# Designing an antibody Fv against a DUF424 family protein

The target is a DUF424 family protein from Candidatus Sysuiplasma superficiale: MFAIKIHRMPRETILAVCDSEILGMKFMDGEKRIEVYRSFYGDREIGEDELGQYMSEATIVNIVGHRSVAKAIELGYVDPERVLVIGKTVHAQFAILLK

The starting Fv, numbered sequentially along each chain: VH: QVQLVQSGAEVKKPGASVKVSCKASGYTFLEYAIHWVRQAPGQGLEWMGTIYPHTGKTNYAQKFQGRVSMTRDTSTSTVYMELSSLRYEDTAVYYCAREQLTINEDAENPFVITLAYWGQGTLVTVSS VL: QSVLTQPASVSGSPGQSITISCTGTSSAIGGGNYISWYQQHPGKAPKLMIYEVSKRASGVSSRFSGSKSGNTASLTISGLQAEDEADYYCFSRAGSGIYVFGGGTKLTVL

Predicted starting complex, target first:
């Protein structure tokens, strides 16, 4: 299961995604840090089979967690070498070109 | 059980094109990349490119840029590889293979890609 | 023009151990790129043997092991058997969405 929130702005649709099990957690690795705020990532919970559709409909996708990032890699959105490792979690962000 | 079933052998003349199909079953087609790999007689494996069925995005080896086209039909769970302007050197067995992603949380790069499932291969012979 | 270099051939006697090397540039194998190994018998599709440098794929004998040191990955086959006679390929990422096989190594069991 994945936690998501859609942030709609005049020119952007931002999808915030995390693995449901890490919602509300903090991760640190030296100076690198991320906090998985419920206010940014936590609106609803969805299954894996819906995640690709949400990603394809966003203009920016912000992702935390091994399972969420792995899905983006499998779908071809994220290069594994561009993933930020922060302690026991991973983070990626990417933009999708809308036509 | 993941299966990749490829189209049958082909004989083509130089300058022609060939389109090889690869029908996937036993998994969620849109969620895994398909790679194409060829092997000329007596030679090693040569990676040609990758297609991501969800987006249709492709990445091609530089050697094949401009001659290869990989497409998919999501309604039939089938990917295609088309190679144009065929030369005698393109005589080879062409394989499709499904990508497998694994995660190693203890590594600097935790995401690992392998080719775990292979089609049976399609012989393409370029002859005059 | 593979960025992964393997010996063209290796040989061994039944019961012995052999090692097949796969050497890349520092940008290919060094750092975070993982190596997988494939076995291919004549007329058959390749079979994944080792992934993540040292993990055996399902159903692969413990006689097969993998390791990495610096820019060189190694496949070791202990207790060599006749059925191990095959071609062996290493495989790795070579760039953003770009992959490469090593040139292949023919293993002969004498």
């Amino acid at each position: 299961m994945f936690a998501i929130k859609i942030h709609r702005m005049p020119r952007e649709t931002i999808l915030a995604v995390c693995d449901s099990e890490i919602l509300g957690m903090k991760f640190m690795d030296g100076e690198k840090r991320i906090e998985v705020y419920r206010s940014f990532y936590g609106d609803r919970e969805i299954g894996e089979d819906e995640l690709g559709q949400y990603m394809s409909e966003a203009t920016i996708v912000n992702i935390v967690g091994h399972r969420s990032v792995a899905k983006a890699i499998e779908l071809g959105y994220v290069d594994p070498e561009r993933v930020l490792v922060i302690g026991k979690t991973v983070h990626a962000q990417f933009a999708i070109l809308l036509k | 059980q993941v299966q990749l079933v490829q189209s049958g052998a082909e004989v083509k003349k130089p300058g022609a094109s060939v389109k090889v199909s690869c029908k996937a079953s036993g998994y969620t087609f849109l969620e895994y990349a398909i790679h194409w790999v060829r092997q000329a007689p007596g030679q090693g494996l040569e990676w040609m490119g990758t297609i991501y069925p969800h987006t249709g995005k492709t990445n091609y080896a530089q050697k094949f840029q401009g001659r290869v086209s990989m497409t998919r039909d999501t309604s039939t769970s089938t990917v295609y590889m088309e190679l144009s302007s065929l030369r005698y050197e393109d005589t080879a067995v062409y394989y499709c293979a499904r990508e497998q992603l694994t995660i190693n949380e203890d590594a600097e790069n935790p995401f690992v890609i392998t080719l775990a499932y292979w089609g049976q291969g399609t012989l393409v012979t370029v002859s005059s | 023009q593979s960025v992964l270099t393997q010996p063209a051939s290796v040989s061994g006697s039944p019961g012995q151990s052999i090692t097949i090397s796969c050497t890349g540039t520092s940008s290919a194998i060094g750092g975070g790129n993982y190596i997988s190994w494939y076995q291919q018998h004549p007329g058959k599709a390749p079979k994944l043997m080792i992934y993540e440098v040292s993990k055996r794929a399902s159903g692969v004998s413990s006689r097969f092991s993998g390791s990495k040191s610096g820019n060189t990955a190694s496949l070791t086959i202990s207790g060599l058997q006749a059925e191990d006679e095959a071609d062996y390929y290493c495989f790795s990422r070579a760039g953003s969405g770009i992959y490469v096989f090593g040139g292949g190594t023919k293993l002969t069991v004498l």

All structures and binding effects here are computed predictions, not experimental measurements.

## The VH loops and the target helices

The first mutant changes VH Glu31 to Ser, Ile103 to Ala and Pro110 to Thr. Predicted affinity falls sharply relative to the starting design, which remains the baseline. In that design, VH Glu31 forms a salt bridge with target Lys71, although it also lies near the like charge of target Glu48. VH Ile103 rests against target His66, and VH Pro110 against target Val85. The mutant cannot be placed reliably on the target, and the three effects cannot be separated.

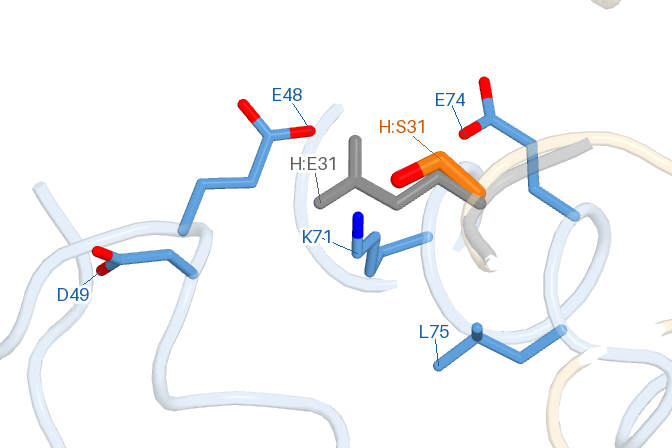
VH Glu31 to Ser is overlaid on the baseline pose, with the old side chain gray, the new one orange, and target Glu48, Asp49, Lys71, Glu74 and Leu75 blue. Dashes in these pictures mark polar contacts in a single prediction; the description keeps to bonds found in a majority of the models.

VH His54 to Phe, made alone, is strongly disfavored by the calculation. The histidine lies against target Gly52, Leu75 and Tyr77. Phenylalanine keeps a flat ring but is larger and has no polar nitrogens. No dependable complex is modelled, so contacts cannot explain the loss in this background.

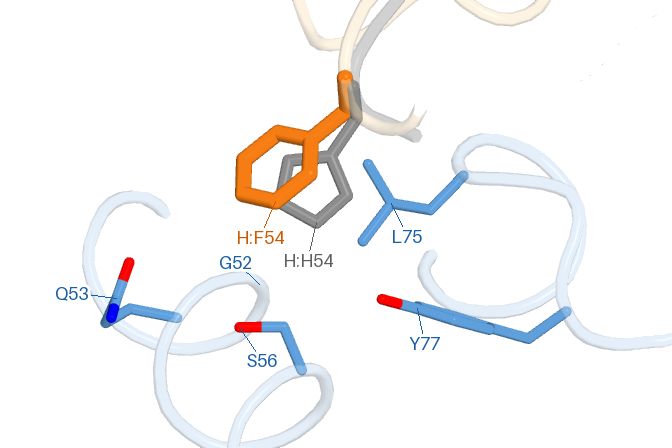
VH His54 to Phe is superposed on the baseline pose beside target Gly52, Gln53, Ser56, Leu75 and Tyr77.

A mutant combining VH Leu101 to Ser, Ile103 to Val and Phe111 to Tyr underperforms by a wide margin in silico. In the baseline, VH Leu101 covers target Ala70, Ile73 and Glu74, while VH Phe111 sits among target Val69, Ala70, Ile73, Val83 and Val90. Hydroxyl groups may suit this largely nonpolar surface poorly. However, the new binding geometry is uncertain, and the side chain facing target His66 is shortened too.

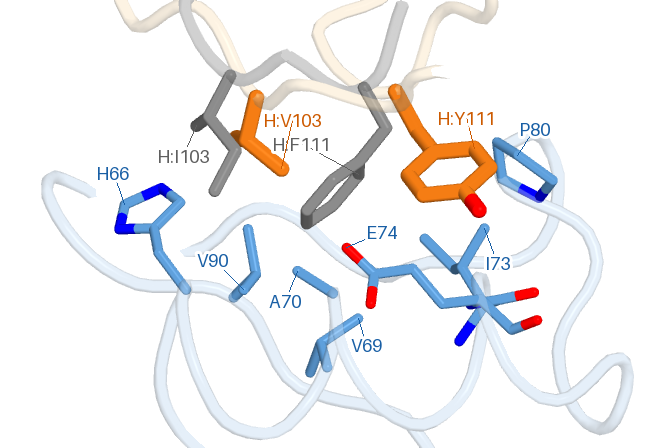
VH Phe111 to Tyr and Ile103 to Val are overlaid on the baseline pose with target His66, Val69, Ala70, Ile73, Glu74, Pro80 and Val90.

Changing VH Tyr32 to Lys is predicted to strengthen binding greatly. The tyrosine only grazes target Glu74, whereas the lysine forms a salt bridge with it. A flexible, positively charged side chain suits this acidic helix position, and the new ion pair is the likely source of the gain. This single mutant becomes the baseline.

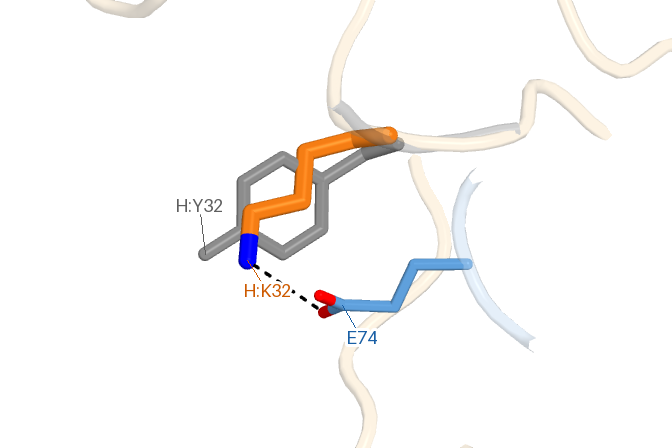
VH Tyr32 to Lys is shown with target Glu74.

## CDR-H3 and the surrounding loops

With VH Leu101 to Tyr, VH Asn109 to Arg and VL Tyr34 to Leu, predicted affinity falls steeply. Of the original residues, only VH Leu101 contacts the target consistently, at Ile73 and Glu74. A bulky, hydroxyl-bearing ring may fit poorly there, but the calculation finds no trustworthy placement, and the other mutations could disturb loop shape. The baseline is unchanged.

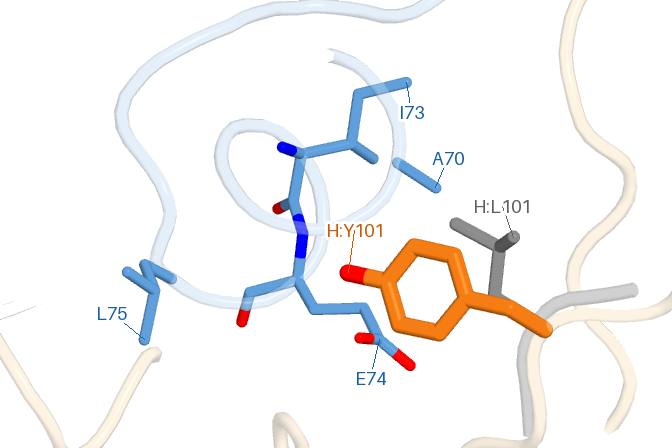
VH Leu101 to Tyr is laid onto the baseline pose near target Ala70, Ile73, Glu74 and Leu75.

The next mutant carries VH Tyr52 to Asn, VH Phe111 to Val and VL Tyr34 to Leu. It is heavily disfavored by the calculation and set aside. In the baseline, VH Tyr52 lies across target Glu74, Leu75 and Gly76, VH Phe111 meets target His66 and the nonpolar patch around Ile73, and VL Tyr34 has no persistent partner. Removing three rings plausibly costs packing, although the mutant's position is too uncertain to show how.

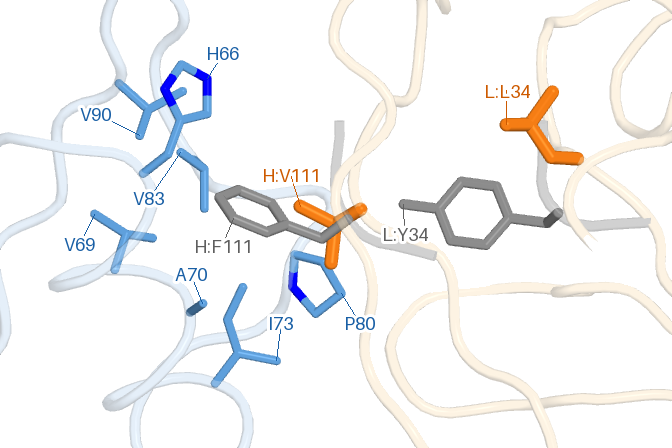
VH Phe111 to Val and VL Tyr34 to Leu are overlaid on the baseline pose with target His66, Val69, Ala70, Ile73, Pro80, Val83 and Val90.

Pairing VH Glu105 to Asn with VH Asn109 to Trp is predicted to weaken binding greatly, so neither is kept. VH residue 105 still touches target His66, and the tryptophan reaches target Pro80 and Val85, where asparagine made no lasting contact. Other contacts appear at target Arg67 and Glu81. Meanwhile, VH His54 leaves target Gly52, and VH Thr55 loses its hydrogen bond to the backbone of target Leu75. The added contacts may come at the expense of how CDR-H2 sits.

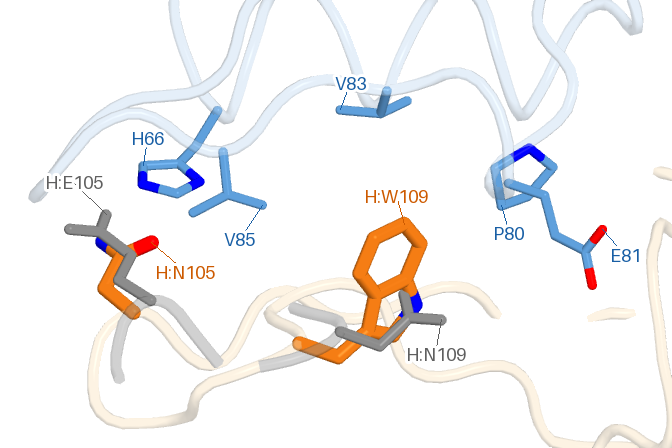
VH Asn109 to Trp and Glu105 to Asn appear with target His66, Pro80, Glu81, Val83 and Val85.

VH Ile103 to Ala, VH Pro110 to Gly and VL Gly95 to Ala together underperform severely in silico and are dropped. In the baseline, both VH residues lean on target His66, with the isoleucine also reaching target Ala70, while VL Gly95 just brushes target Glu81. Less packing surface and a more flexible CDR-H3 are possible causes, but there is no reliable complex to inspect.

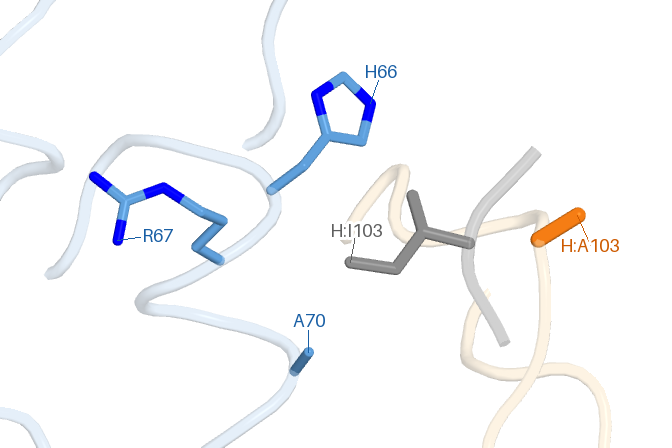
VH Ile103 to Ala is superposed on the baseline pose beside target His66, Arg67 and Ala70.

When VH Phe111 to Val accompanies VL Gly95 to Ile, predicted affinity falls, and the baseline stands. The phenylalanine spans target His66, Val69, Ala70, Ile73, Val83 and Val90, but valine reaches only target Ile73 and Pro80. VL Ile95 still only skims target Glu81, and VL Arg93 loses its packing there. VH Glu105 gains a hydrogen bond to target His66, evidently without making up the difference. An underfilled nonpolar patch is a reasonable explanation, though the valine is not tested alone.

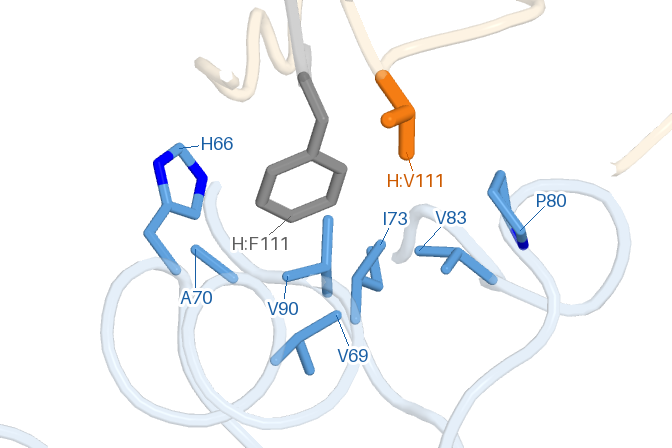
VH Phe111 to Val is shown among target His66, Val69, Ala70, Ile73, Pro80, Val83 and Val90.

## CDR-H2 and CDR-L3 along target Glu74 to Glu81

A mutant with VH Tyr52 to Phe, VH Glu99 to Ala and VL Ser96 to Val outperforms the baseline in silico. The ring at VH 52 keeps its contacts with target Glu74, Leu75 and Gly76. VL residue 96 trades a hydrogen bond to target Asp79 for packing against target Asp79 and Glu81. Neither residue at VH 99 contacts the target steadily, though removing a negative charge might help against this acidic surface. VH Glu31 also no longer sits close to target Glu48. No one mutation can take the credit, and all three enter the baseline.

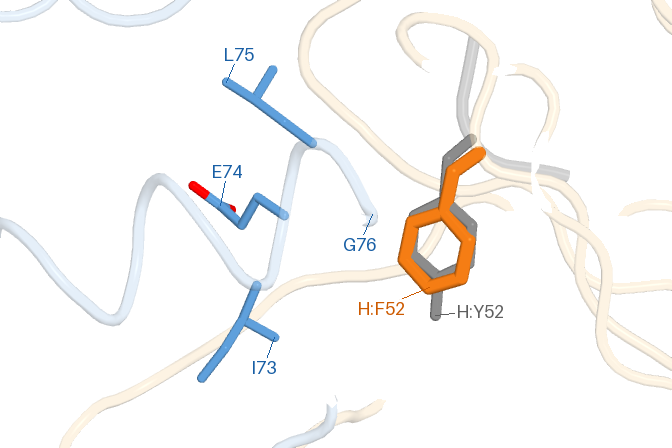
VH Tyr52 to Phe appears beside target Ile73, Glu74, Leu75 and Gly76.

VL Val96 to Thr leaves predicted affinity essentially level. Threonine has a similar branched shape and keeps the contact with target Asp79 while giving up target Glu81. The position therefore seems to tolerate some polarity. Valine stays in the baseline.

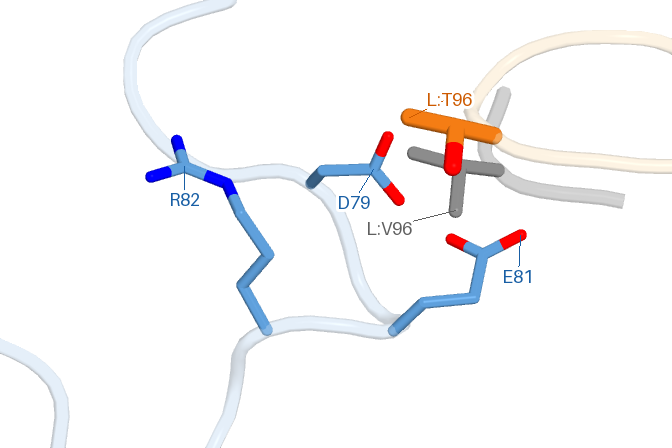
VL Val96 to Thr is shown with target Asp79, Glu81 and Arg82.

VH Phe52 to Tyr with VH Ile103 to Val performs on a par with the baseline in silico and is not adopted. The restored tyrosine covers the same target residues as phenylalanine. Valine keeps target His66 but loses Ala70, while VH Lys32 and Pro110 add packing against target Glu74 and Val85, respectively. Unless opposing effects cancel, neither the hydroxyl at VH 52 nor the extra carbon at VH 103 matters much.

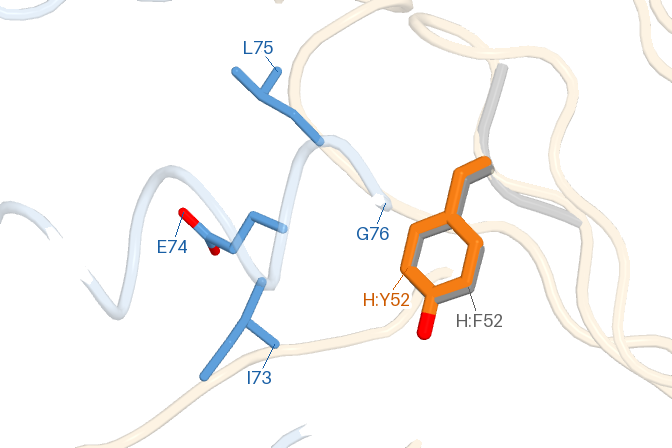
VH Phe52 to Tyr is drawn with target Ile73, Glu74, Leu75 and Gly76.

## Contacts around target His66, Tyr77 and Ile73

For VH Ile103 to Tyr plus VH Glu105 to Ser, the calculation shows no clear preference, so the baseline holds. Tyrosine keeps contact with target His66 but not Ala70. Serine lets go of target His66, and VH Pro110 shifts from there to target Val85. This part of the interface appears to accept several arrangements.

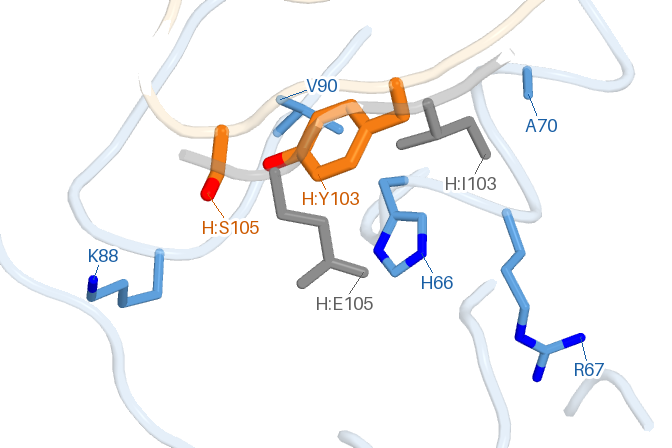
VH Ile103 to Tyr and Glu105 to Ser appear with target His66, Arg67, Ala70, Lys88 and Val90.

With VH His54 to Phe and VH Glu105 to Pro, predicted affinity rises, and both mutations join the baseline. Phenylalanine gives up a hydrogen bond to target Tyr77, retains packing against target Gly52, Leu75 and Tyr77, and extends to Ser56. Proline still touches target His66 and may stiffen CDR-H3 while removing a negative charge. VH Lys57 replaces VH Thr55 against target Gly76, and VH Pro110 gains target Val85.

Recall that VH His54 to Phe alone is strongly disfavored in the starting design. The intervening mutations or the proline may let the ring fit, or the proline may outweigh its cost. This pair cannot distinguish those readings.

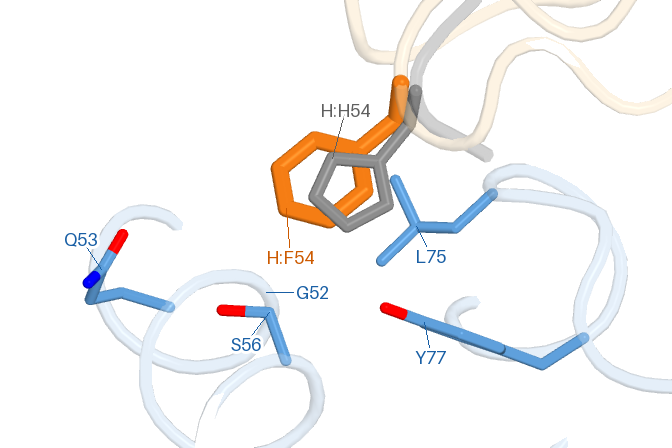
VH His54 to Phe is shown beside target Gly52, Gln53, Ser56, Leu75 and Tyr77.

Combining VH Leu101 to Gln with VL Gly97 to Thr is predicted to weaken binding substantially, and neither is retained. Glutamine gains a hydrogen bond to the backbone of target Ala70 but loses leucine's contact with target Ile73. The backbone hydrogen bond from VL Gly97 to target Asp79 disappears, leaving threonine in glancing contact with target Asp79 and Pro80. Packing against target Glu81, Val85 and Val90 is also lost elsewhere. Either added polarity at VH 101 or a branched side chain at VL 97 could be responsible.

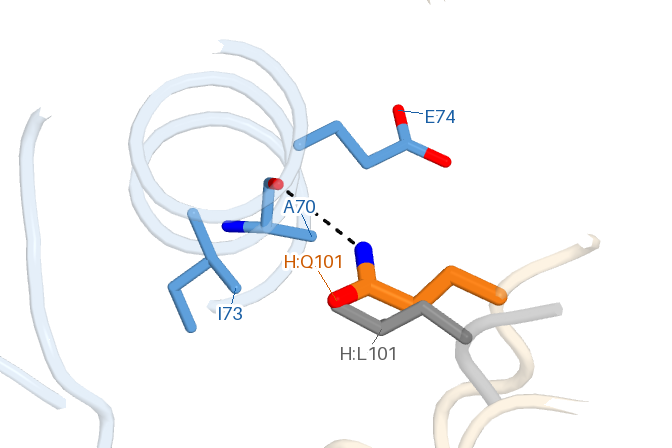
VH Leu101 to Gln is drawn with target Ala70, Ile73 and Glu74.

## The whole interface

The best design carries VH Tyr32 to Lys, Tyr52 to Phe, His54 to Phe, Glu99 to Ala and Glu105 to Pro, together with VL Ser96 to Val. It far outperforms the start in silico, and its interface is modelled with confidence.

Its sequence is: VH: QVQLVQSGAEVKKPGASVKVSCKASGYTFLEKAIHWVRQAPGQGLEWMGTIFPFTGKTNYAQKFQGRVSMTRDTSTSTVYMELSSLRYEDTAVYYCARAQLTINPDAENPFVITLAYWGQGTLVTVSS VL: QSVLTQPASVSGSPGQSITISCTGTSSAIGGGNYISWYQQHPGKAPKLMIYEVSKRASGVSSRFSGSKSGNTASLTISGLQAEDEADYYCFSRAGVGIYVFGGGTKLTVL

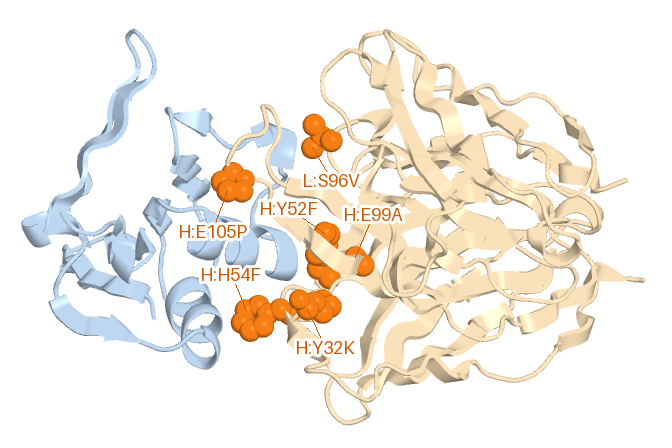
The whole final complex shows the target in pale blue and the Fv in pale orange, with side chains that differ from the start as orange spheres.

The predictions favor a nonpolar center bordered by complementary charges. The clearest evidence is for lysine at VH 32, paired with target Glu74. At the center, they favor VH Phe111 and Leu101 against the surface around target Ile73. Every mutant that makes either smaller or more polar is disfavored, though each also carries other mutations.

In CDR-H2, either Phe or Tyr at VH 52 suits target Glu74 to Gly76, while Phe at VH 54 is supported only in combination. The modelled interface also keeps salt bridges from VH Glu31 to target Lys71 and from VL Arg93 to target Glu81, plus the backbone hydrogen bond from VL Gly97 to target Asp79. VH 103, VH 105 and VL 96 allow some variety. Overall, the predictions argue against trading central packing for polar groups, or adding bulk that gains contacts in one loop while unseating another.